# Minibinder substitutions against the XerC recombinase

The binder covered a largely helical surface of the tyrosine recombinase XerC from Actinomycetota. Its first helix lay along a nonpolar patch bordered by histidines and charged side chains, its second faced the target's N-terminal stretch, and its third helix and tail met a helix near the target's C-terminus.

Target sequence: MPAPANAGRKYPAEPLTPDEAQALIDAITGRGPLAVRNRALVALMWRSGLRVSEALALRPADVDERQGTVRVREGKGRKDRVAVIDSRGLGYVRAWTEVRRGLGLNGRQPLFCSVGAGAQRQAGQPLDPSYVRRLLPKLGTAAGIDKRVHPHGLRHTMATEMVERGLPLHVIAGQLGHSSTATTDTYLAKLMPSDRIKAMRAAGWDLDEQP

Starting binder, 94 residues: VKLSKKDQEKLLLNAQILYLFDREEFIEETGSTDSQDYIDWLIKGGVRMLSEFFGVEEGDMAELLRDALEEVRRDVRRAARENGLDPDDDRRRR

Here is the predicted structure of the unmutated complex.
């Protein structure tokens, strides 16, 4: 059997299947704050398509649980984007929010922050993207996934899911946030706009039924 | 190998997504900013998934994907020129 095309080379991480993405989350075992936080972080990245740096920059107020949206800060001089997230992703975030409250954290700390375990005693500190980049391969091994597991691969998992559900490019681009250059912005501006939130809901990024 | 018109549209969409969204990771992983290195990198990372998606052998899929990525590159460059921009300007917005 030949090795996979991307074996031993510097390539983008392959997309996971939705079952594989769920298996990463399920490989995070335990009930402690670290496990609850890590499940929420992985689930949010998968179900919203955020880059690891974007997810780690979130504040609690950036997640609107009623609207099923995440405000993503695009940096100096540019408008924030709004990403859609479904109830599957929100369920993990809610579990973390409850634990986060029990740790005495508030809206001034990042949504995803340290829990005060191990050598680092202080809760509420920003996480380094390298932590997530080390975590995901370990989860991939634990889940038996025969692919390079990397945060970028979770974005491509969602992208592939959106393509399979028939979403057009500008909806996908609005959700994921493209690499912004003058040339790529110009190209995308020529595409027809659409109501991205409505399209995402219709394509299966549903919220739970109202109680 | 020839894809249906519907599958050609899906392939182009996948090529657009790859081309437009992976550049930051490409630069971080490889240290290169070269456009042909980028396309080669995208093909190697995407070919297995797309081969399975379209039911096409990986060798044939690599050729189809290269053609689609080059089309995307030409379209992006055309849009830049039509709007008075330098089509080789890859600098990020601030």
């Amino acid at each position: 059997m030949p090795a996979p095309a991307n074996a031993g080379r510097k390539y983008p991480a392959e997309p996971l299947t939705p079952d594989e993405a769920q298996a990463l989350i399920d490989a995070i075992t335990g009930r402690g704050p670290l496990a609850v936080r890590n499940r929420a972080l992985v689930a949010l990245m998968w179900r919203s398509g955020l880059r690891v740096s974007e997810a780690l920059a979130l504040r609690p107020a950036d997640v609107d649980e009623r609207q099923g949206t995440v405000r993503v800060r695009e940096g100096k001089g540019r408008k924030d984007r709004v990403a859609v997230i479904d109830s599957r992703g929100l369920g993990y975030v809610r579990a973390w929010t409850e634990v986060r409250r029990g740790l005495g954290l508030n809206g001034r700390q990042p949504l995803f922050c340290s829990v005060g375990a191990g050598a680092q005693r202080q809760a509420g500190q920003p996480l380094d993207p390298s932590y997530v980049r080390r975590l995901l391969p370990k989860l991939g091994t634990a889940a038996g996934i025969d692919k390079r597991v990397h945060p970028h691969g979770l974005r491509h998992t969602m992208a592939t899911e959106m393509v399979e559900r028939g979403l057009p490019l500008h909806v996908i681009a609005g959700q994921l946030g493209h690499s912004s250059t003058a040339t790529t912005d110009t190209y995308l501006a020529k595409l027809m706009p659409s109501d991205r939130i409505k399209a995402m809901r219709a394509a299966g990024w549903d919220l739970d039924e109202q109680p | 190998v020839k894809l249906s018109k519907k599958d050609q549209e899906k392939l182009l969409l996948n090529a657009q997504i790859l081309y437009l969204f992976d550049r930051e990771e490409f630069i971080e992983e490889t240290g290169s900013t070269d456009s042909q290195d980028y396309i080669d990198w995208l093909i190697k990372g995407g070919v297995r998934m797309l081969s399975e998606f379209f039911g096409v052998e990986e060798g044939d899929m690599a050729e189809l994907l290269r053609d689609a990525l080059e089309e995307v590159r030409r379209d992006v460059r055309r849009a830049a020129r039509e709007n008075g921009l330098d089509p080789d300007d890859d600098r990020r917005r601030r």

All structures and binding effects here were computed rather than measured, and the predictions may be mistaken. Each candidate was made from the current lead, initially the starting binder, and compared with it. Substitutions always refer to the binder.

## The charged rim and the first helix

E25→Q + R48→L was disfavored by the calculation. In the first helix, E25 had formed a salt bridge with target R148 and a hydrogen bond with target H152, whereas glutamine only rested against H152. In the second helix, leucine gave up the salt bridge from R48 to target E14 and found no stable partner. Removing complementary charges probably hurt, though the cost could not be divided between the sites.

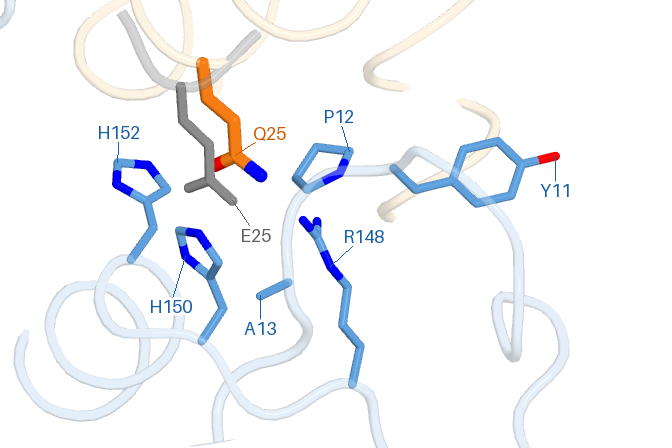
E25→Q near target R148, H150 and H152, with the old side chain in gray, the new one in orange and target residues in blue, as in all the close-ups. The close-ups each come from a single predicted structure, whose polar contacts are dashed; the text follows the consensus of the predictions, so the two can differ.

The calculation strongly disfavored L20→N + R48→N + R92→N. It yielded no reliable binding pose, so the new contacts were unknown. L20, in the first helix, had nestled among target L169, T184, Y187 and L188, a setting poorly suited to a small polar amide. The candidate also removed the arginine that paired with target E14, while R92 in the tail had only grazed target S180.

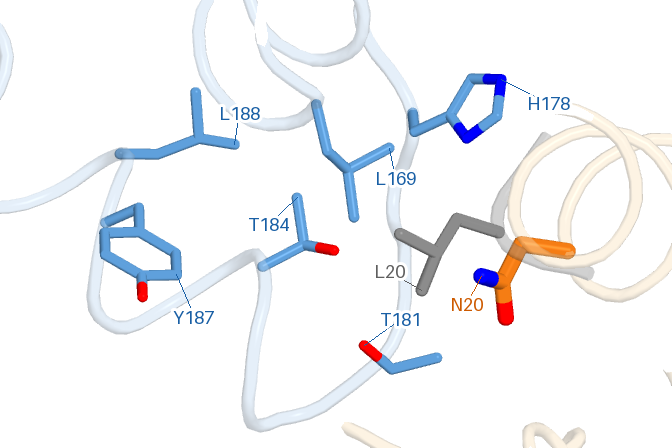
L20→N among target L169, T184, Y187 and L188.

N14→Q + L18→M + E29→D, all in the first helix, made no appreciable difference to the calculation, and the lead was retained. Glutamine and methionine lay more fully against target V163 and H156, respectively, which their predecessors had only brushed. Aspartate preserved the salt bridge to target R148 and also touched target K10. The added packing brought no net benefit, and binder R92 now sat near the like charge of target R78.

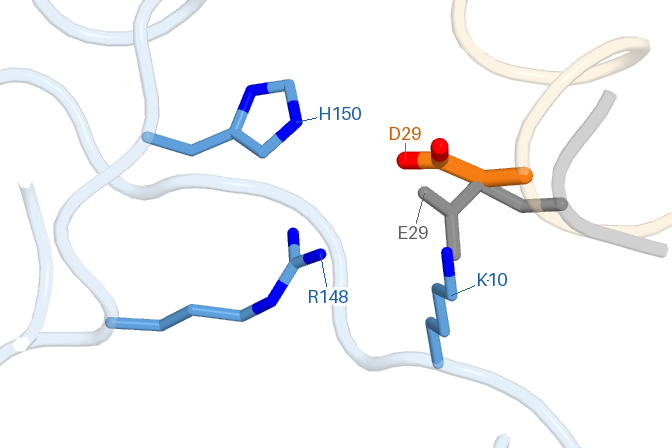
E29→D beside target K10, R148 and H150.

L13→A + F21→Y, in the same helix, was disfavored. Alanine still reached target V163 but lost L169. Phenylalanine had lain against target I172, A173, G177 and H178, while tyrosine settled against L176 and H178. The salt bridges from binder E25 and E29 to target R148 also disappeared, suggesting that the smaller side chain, the added hydroxyl or both had shifted the helix.

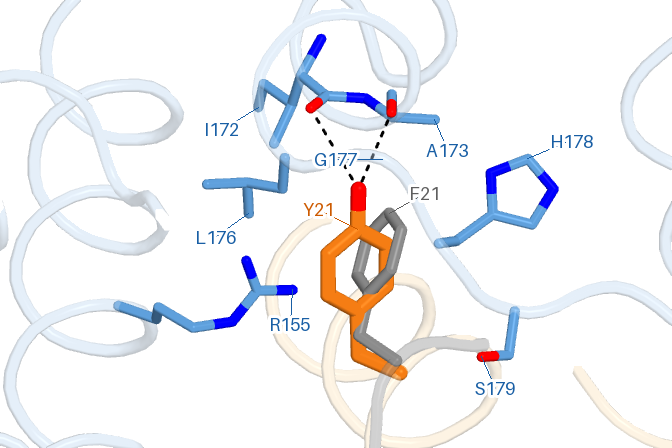
F21→Y near target I172, A173, L176, G177 and H178.

## The paired helices and the tail

With I17→V + K44→L, the calculation favored the candidate, and it became the current lead. Valine in the first helix held on to target I172 but no longer reached A159. In the second helix, lysine had lain against target Y11, whereas leucine only skimmed target E14. Binder R92 also came close to target R78. These contacts did not explain the gain, and neither substitution was tested alone.

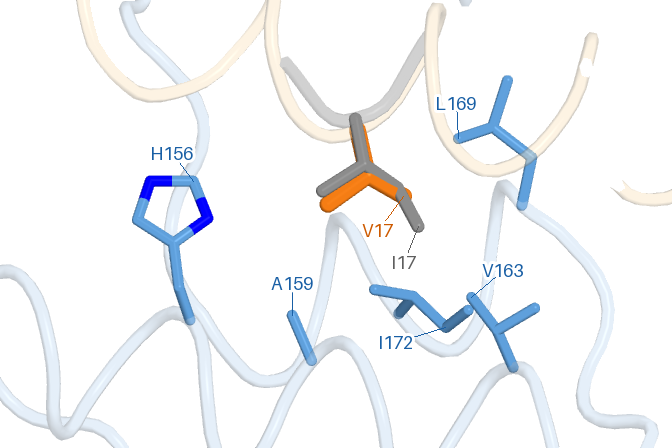
I17→V facing target A159, V163, L169 and I172.

The calculation was indifferent to E24→D + R92→H, which was not carried forward. In the lead, E24 of the first helix formed a salt bridge with target R78, but the shorter aspartate merely brushed target S179. Histidine in the tail lightly touched target S180 and T181 and removed the close approach of R92 to R78. Losing an attraction and relieving a repulsion may have canceled out.

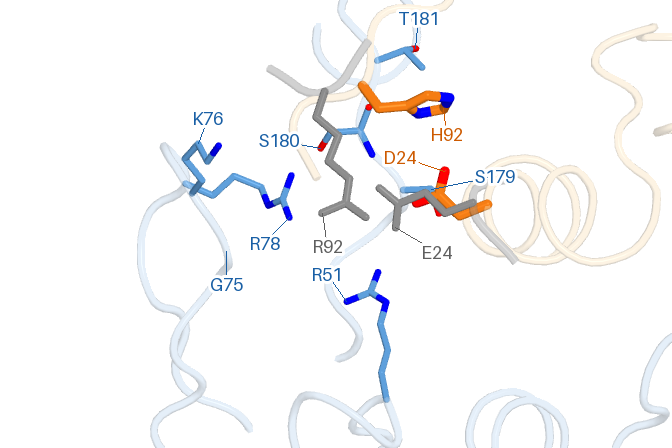
R92→H and E24→D around target R51, R78, S179, S180 and T181.

L44→P + R48→K + R93→S came out disfavored. Proline made no lasting contact and may have distorted the second helix. In the lead, R48 formed salt bridges with target E14 and D146 and a hydrogen bond to the D146 backbone, while lysine, despite having the same charge, only leaned on E14. Binder M49 also lost target T160. In the tail, serine traded packing on target T181 and A182 for side-chain hydrogen bonds to S180 and D185, which evidently did not rescue the combination.

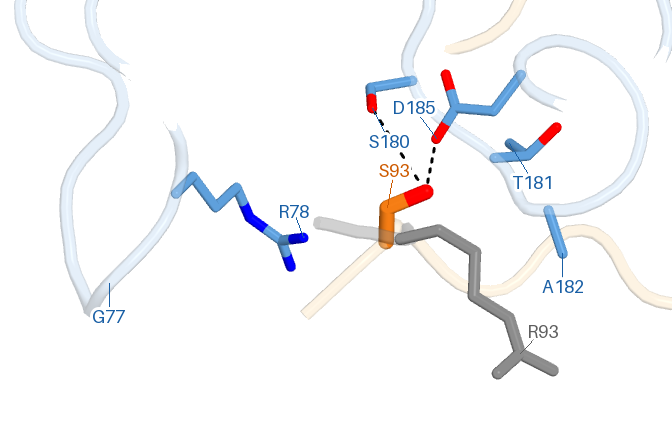
R93→S beside target S180, T181, A182 and D185.

## The histidine edge and the nonpolar patch

D22→K + G45→N was heavily disfavored by the calculation. No credible pose emerged. D22, in the first helix, had hydrogen-bonded to target H152 and H156, and lysine put a long, positive side chain in its place. G45, in the second helix, had sat just against the target stretch from P12 to P15, where there may have been little room for a side chain. Either change could have disrupted the fit.

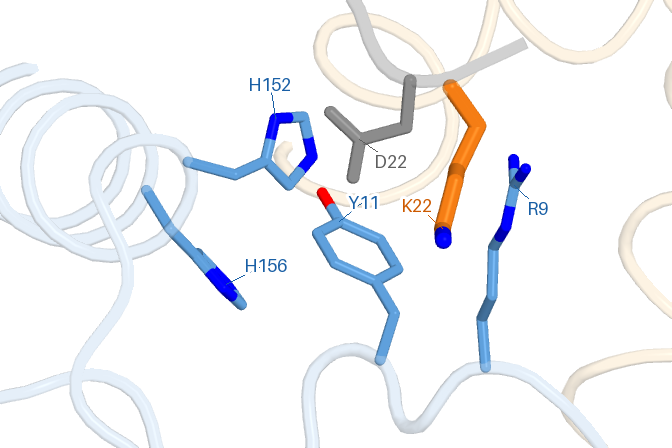
D22→K near target R9, Y11, H152 and H156.

For L18→P + L20→H + E29→G, the calculation was strongly unfavorable. This candidate also lacked a dependable pose. L18 had made only glancing contact with target H156, but proline there could have broken the first helix. Histidine put a polar ring where L20 had packed against target L169, T184, Y187 and L188, and glycine removed the acid that paired with target R148. Damage to the fold could not be separated from damage to the interface.

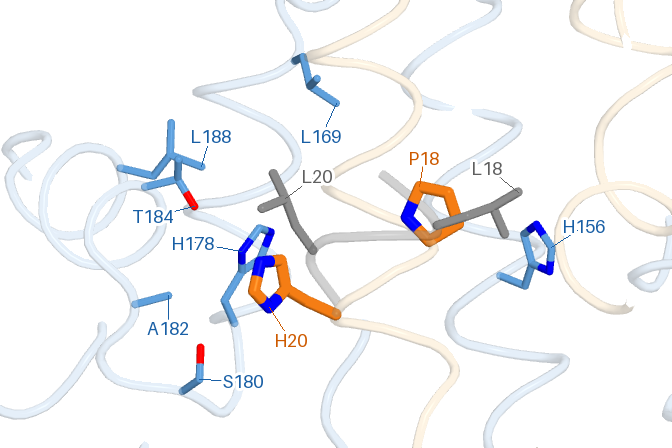
L20→H and L18→P near target H156, L169, T184 and L188.

The calculation disfavored L13→A + Q16→N + F21→D, all in the first helix. Alanine kept target V163 but lost L169 and I172. Asparagine preserved glutamine's packing on target L169 and hydrogen bond to Y187. Aspartate gained a salt bridge to target R155 and hydrogen bonds to H152 and H178, but abandoned the ring's contacts with I172, A173, L176 and G177. Binder L20 also lost its backbone hydrogen bond to target S179. The new polar interactions, including one from binder K10 to target E164, apparently did not repay the lost packing.

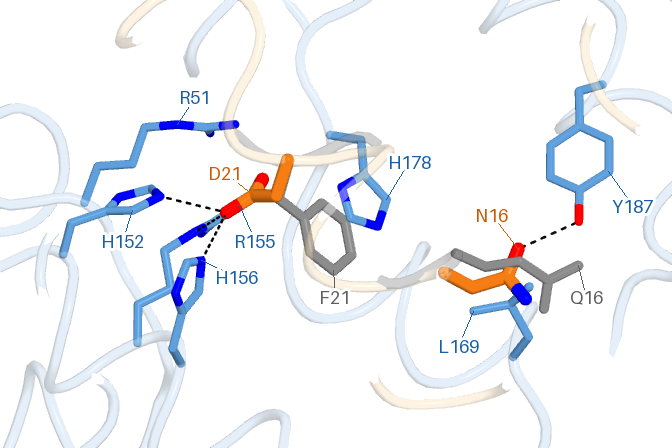
F21→D and Q16→N with target H152, R155, L169, H178 and Y187.

## The acidic residues and the C-terminal side

R48→N + R92→E was disfavored by the calculation. Asparagine in the second helix only grazed target E14, giving up arginine's network with E14 and D146. Glutamate in the tail ended the like-charge approach to target R78 but formed no salt bridge, just touching S180. Binder L20 lost its backbone bond to target S179, and F21 lost G177. The missing arginine at 48 was a plausible cause, though it was never replaced on its own.

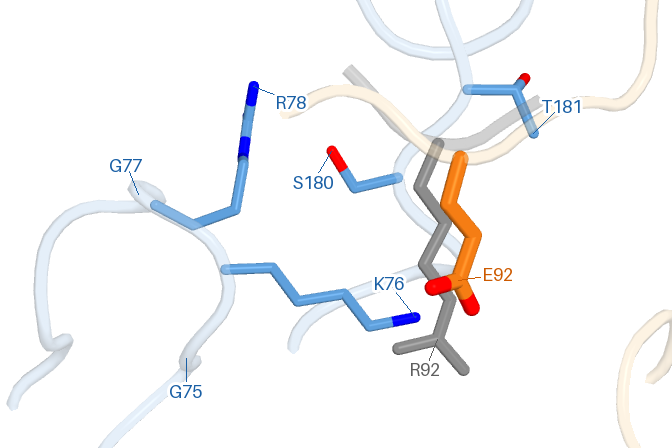
R92→E near target K76, G77, R78 and S180.

N14→H was favored by the calculation and took over as the current lead. Asparagine in the first helix had hardly reached target V163, whereas histidine lay against T160, V163 and E164 and hydrogen-bonded to E164. Nearby, binder K10 gained a salt bridge to target E164 and binder F53 gained contact with T160, although L20 lost its backbone bond to target S179 and F21 lost I172. The gain belonged to this single substitution, probably because a compact ring with a hydrogen-bond donor suited a partly nonpolar, partly acidic site.

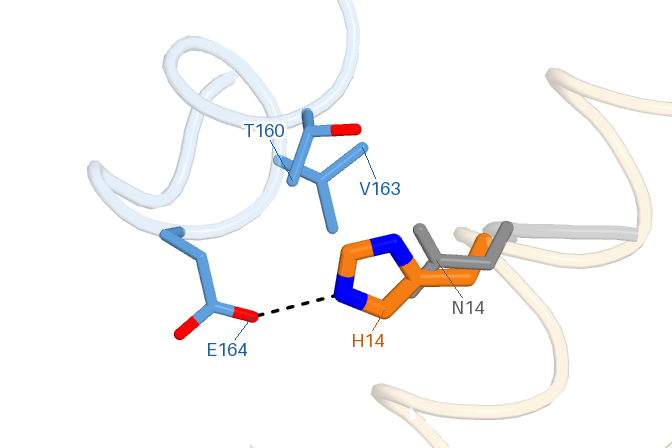
N14→H against target T160, V163 and E164.

A79→M + A80→F + D89→W fared worse than the lead in the calculation. In the third helix, methionine added target K190 to the existing Y187 contact, and phenylalanine added T186 to T183. In the tail, tryptophan rested on target T183, which aspartate had only brushed. However, binder L20 came away from target L169, T184 and L188. The added bulk may have propped the binder away from a more valuable site.

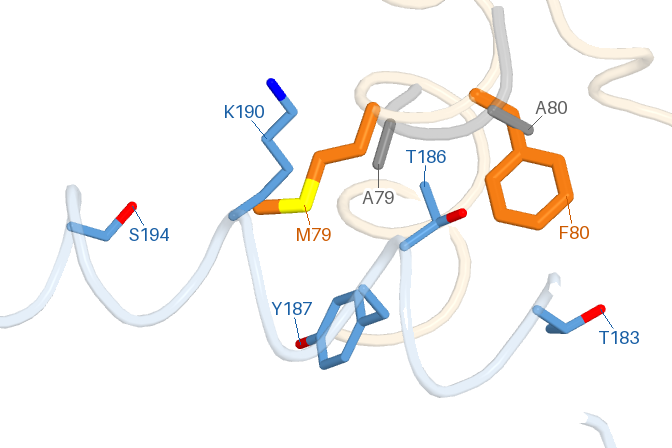
A79→M and A80→F along target T183, T186, Y187 and K190.

## The central target helix and its surroundings

The calculation favored F21→M + D22→S + F53→A, making it the current lead. In the first helix, F21 had contacted target A173, L176 and H178, while methionine lay against R155, H156 and A159. Serine gave up aspartate's hydrogen bond to target H156 and kept only a light touch. In the second helix, alanine scarcely reached target E164, where F53 had packed on T160 and E164. A flexible methionine and smaller side chains may have let the binder settle better, but no substitution could be credited individually.

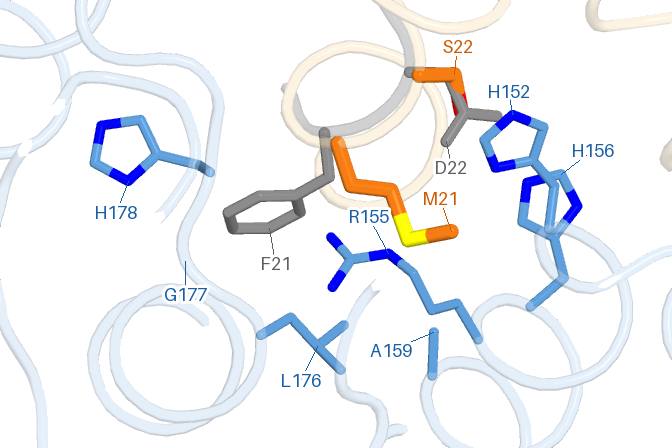
F21→M and D22→S near target H152, R155, H156 and A159.

D37→E was neither favored nor disfavored, so the lead stood. Aspartate in the second helix had no persistent partner, and the longer glutamate reached target P2. A contact with this probably mobile end of the target seemed to offer little.

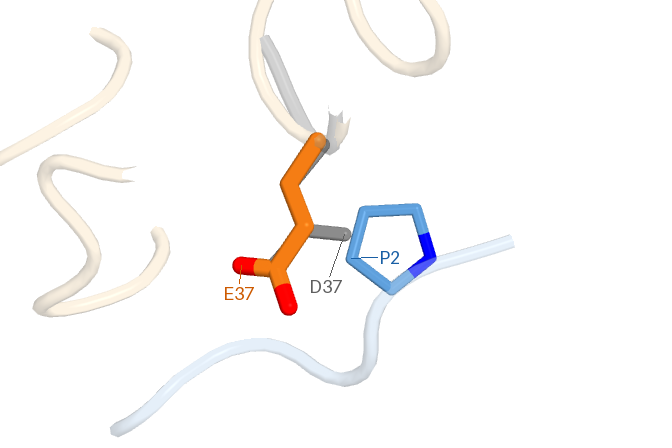
D37→E beside target P2.

H14→I was strongly disfavored by the calculation. Isoleucine in the first helix kept target V163 but lost T160 and E164, including the hydrogen bond. Binder M21 shifted from target H156 and A159 toward A173, L176 and H178, and R48 lost its packing on target K147. A branched, purely nonpolar side chain appeared unable to hold the arrangement that histidine supported.

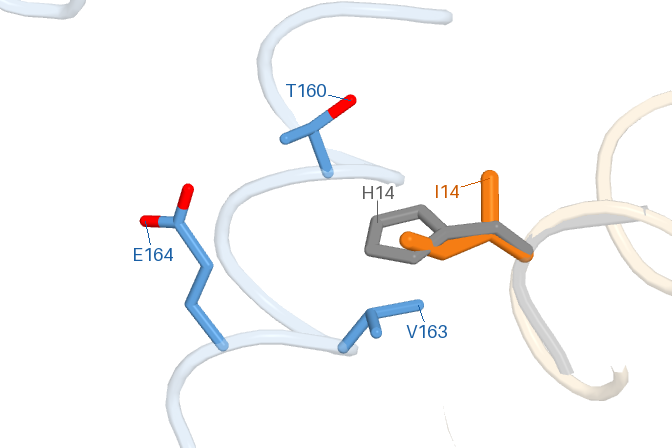
H14→I facing target T160, V163 and E164.

The calculation went against H14→Y + Q16→L, both in the first helix. Tyrosine retained target T160 and V163 and a hydrogen bond to E164, though it no longer packed on E164. Leucine touched target L169 and Y187 but could not reproduce glutamine's hydrogen bond to Y187. Binder D75 lost target Y187, R48 lost K147, and R93 approached the like charge of target R78. The larger ring, the missing amide or both could have been responsible.

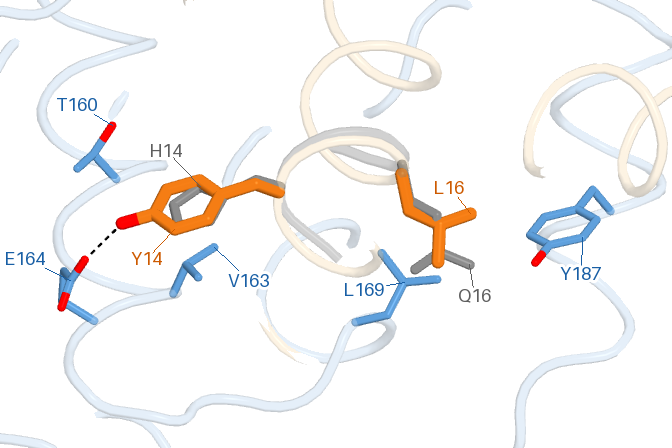
H14→Y and Q16→L with target T160, V163, E164, L169 and Y187.

Q16→F + V17→N + D75→T was disfavored by a wide margin. In the first helix, phenylalanine stayed on target L169 but lost the hydrogen bond to Y187. Asparagine kept target I172 and gained a hydrogen bond to H178, yet placed a polar group against a nonpolar side chain. Threonine in the third helix lost aspartate's contact with target Y187, and binder L20 lost T184. New contacts from binder L20 and M21 to target H178, and from S22 to H156, did not compensate.

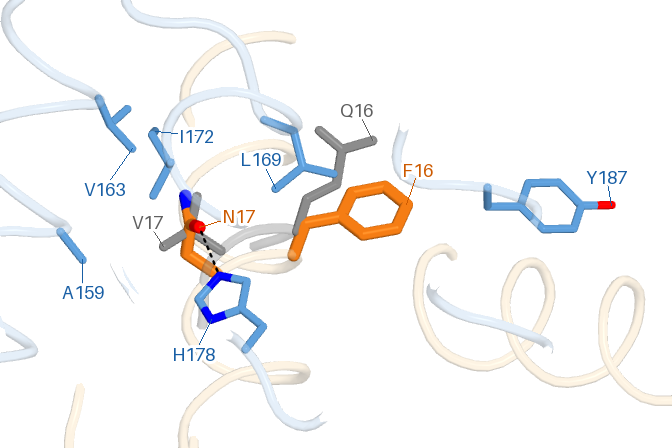
V17→N and Q16→F near target L169, I172, H178 and Y187.

## The resulting design

The best design carried N14→H + I17→V + F21→M + D22→S + K44→L + F53→A. The calculation strongly favored it over the starting binder, and its interface was predicted with confidence.

Final sequence: VKLSKKDQEKLLLHAQVLYLMSREEFIEETGSTDSQDYIDWLILGGVRMLSEAFGVEEGDMAELLRDALEEVRRDVRRAARENGLDPDDDRRRR

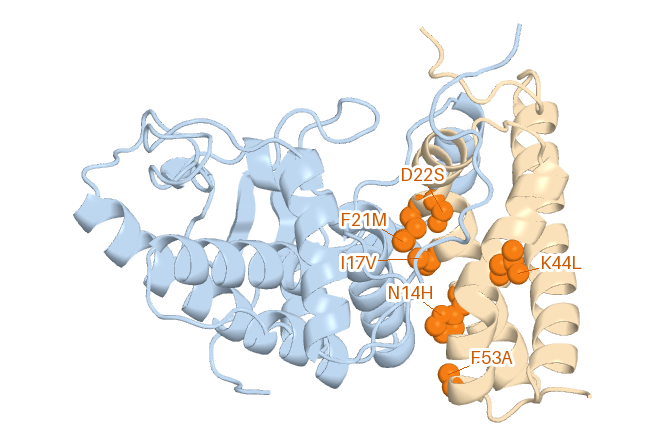
The final complex, with the target in pale blue, the binder in pale orange and the side chains that differ from the start as orange spheres.

## What the target wanted from a binder

The predictions favored a first helix with nonpolar side chains at 13, 17, 20 and 21. L13 and V17 covered target V163, L169 and I172, L20 sat among L169, T184, Y187 and L188, and M21 lay against R155, H156 and A159. Histidine at 14 had the clearest individual support, combining packing with a hydrogen bond to target E164. An amide at 16 supplied a hydrogen bond to target Y187.

Around this core, the favored design matched the target's charges: binder R48 with target E14, E29 with R148, E24 with R51, K10 with E164 and E82 with K190. It also kept binder E25 against target H152 and H156, and small side chains at 79 and 80 against target Y187 and T183.

The predictions argued against isoleucine in place of H14. With less certainty, because the substitutions came in groups, they also argued against polar residues at 17, 20 or 21, alanine at 13, nonpolar residues at 16, replacing R48, lysine at 22 together with asparagine at 45, proline within the helices, and extra bulk on the third helix and tail. Additional contacts at the edge did not improve predicted binding when the central packing loosened.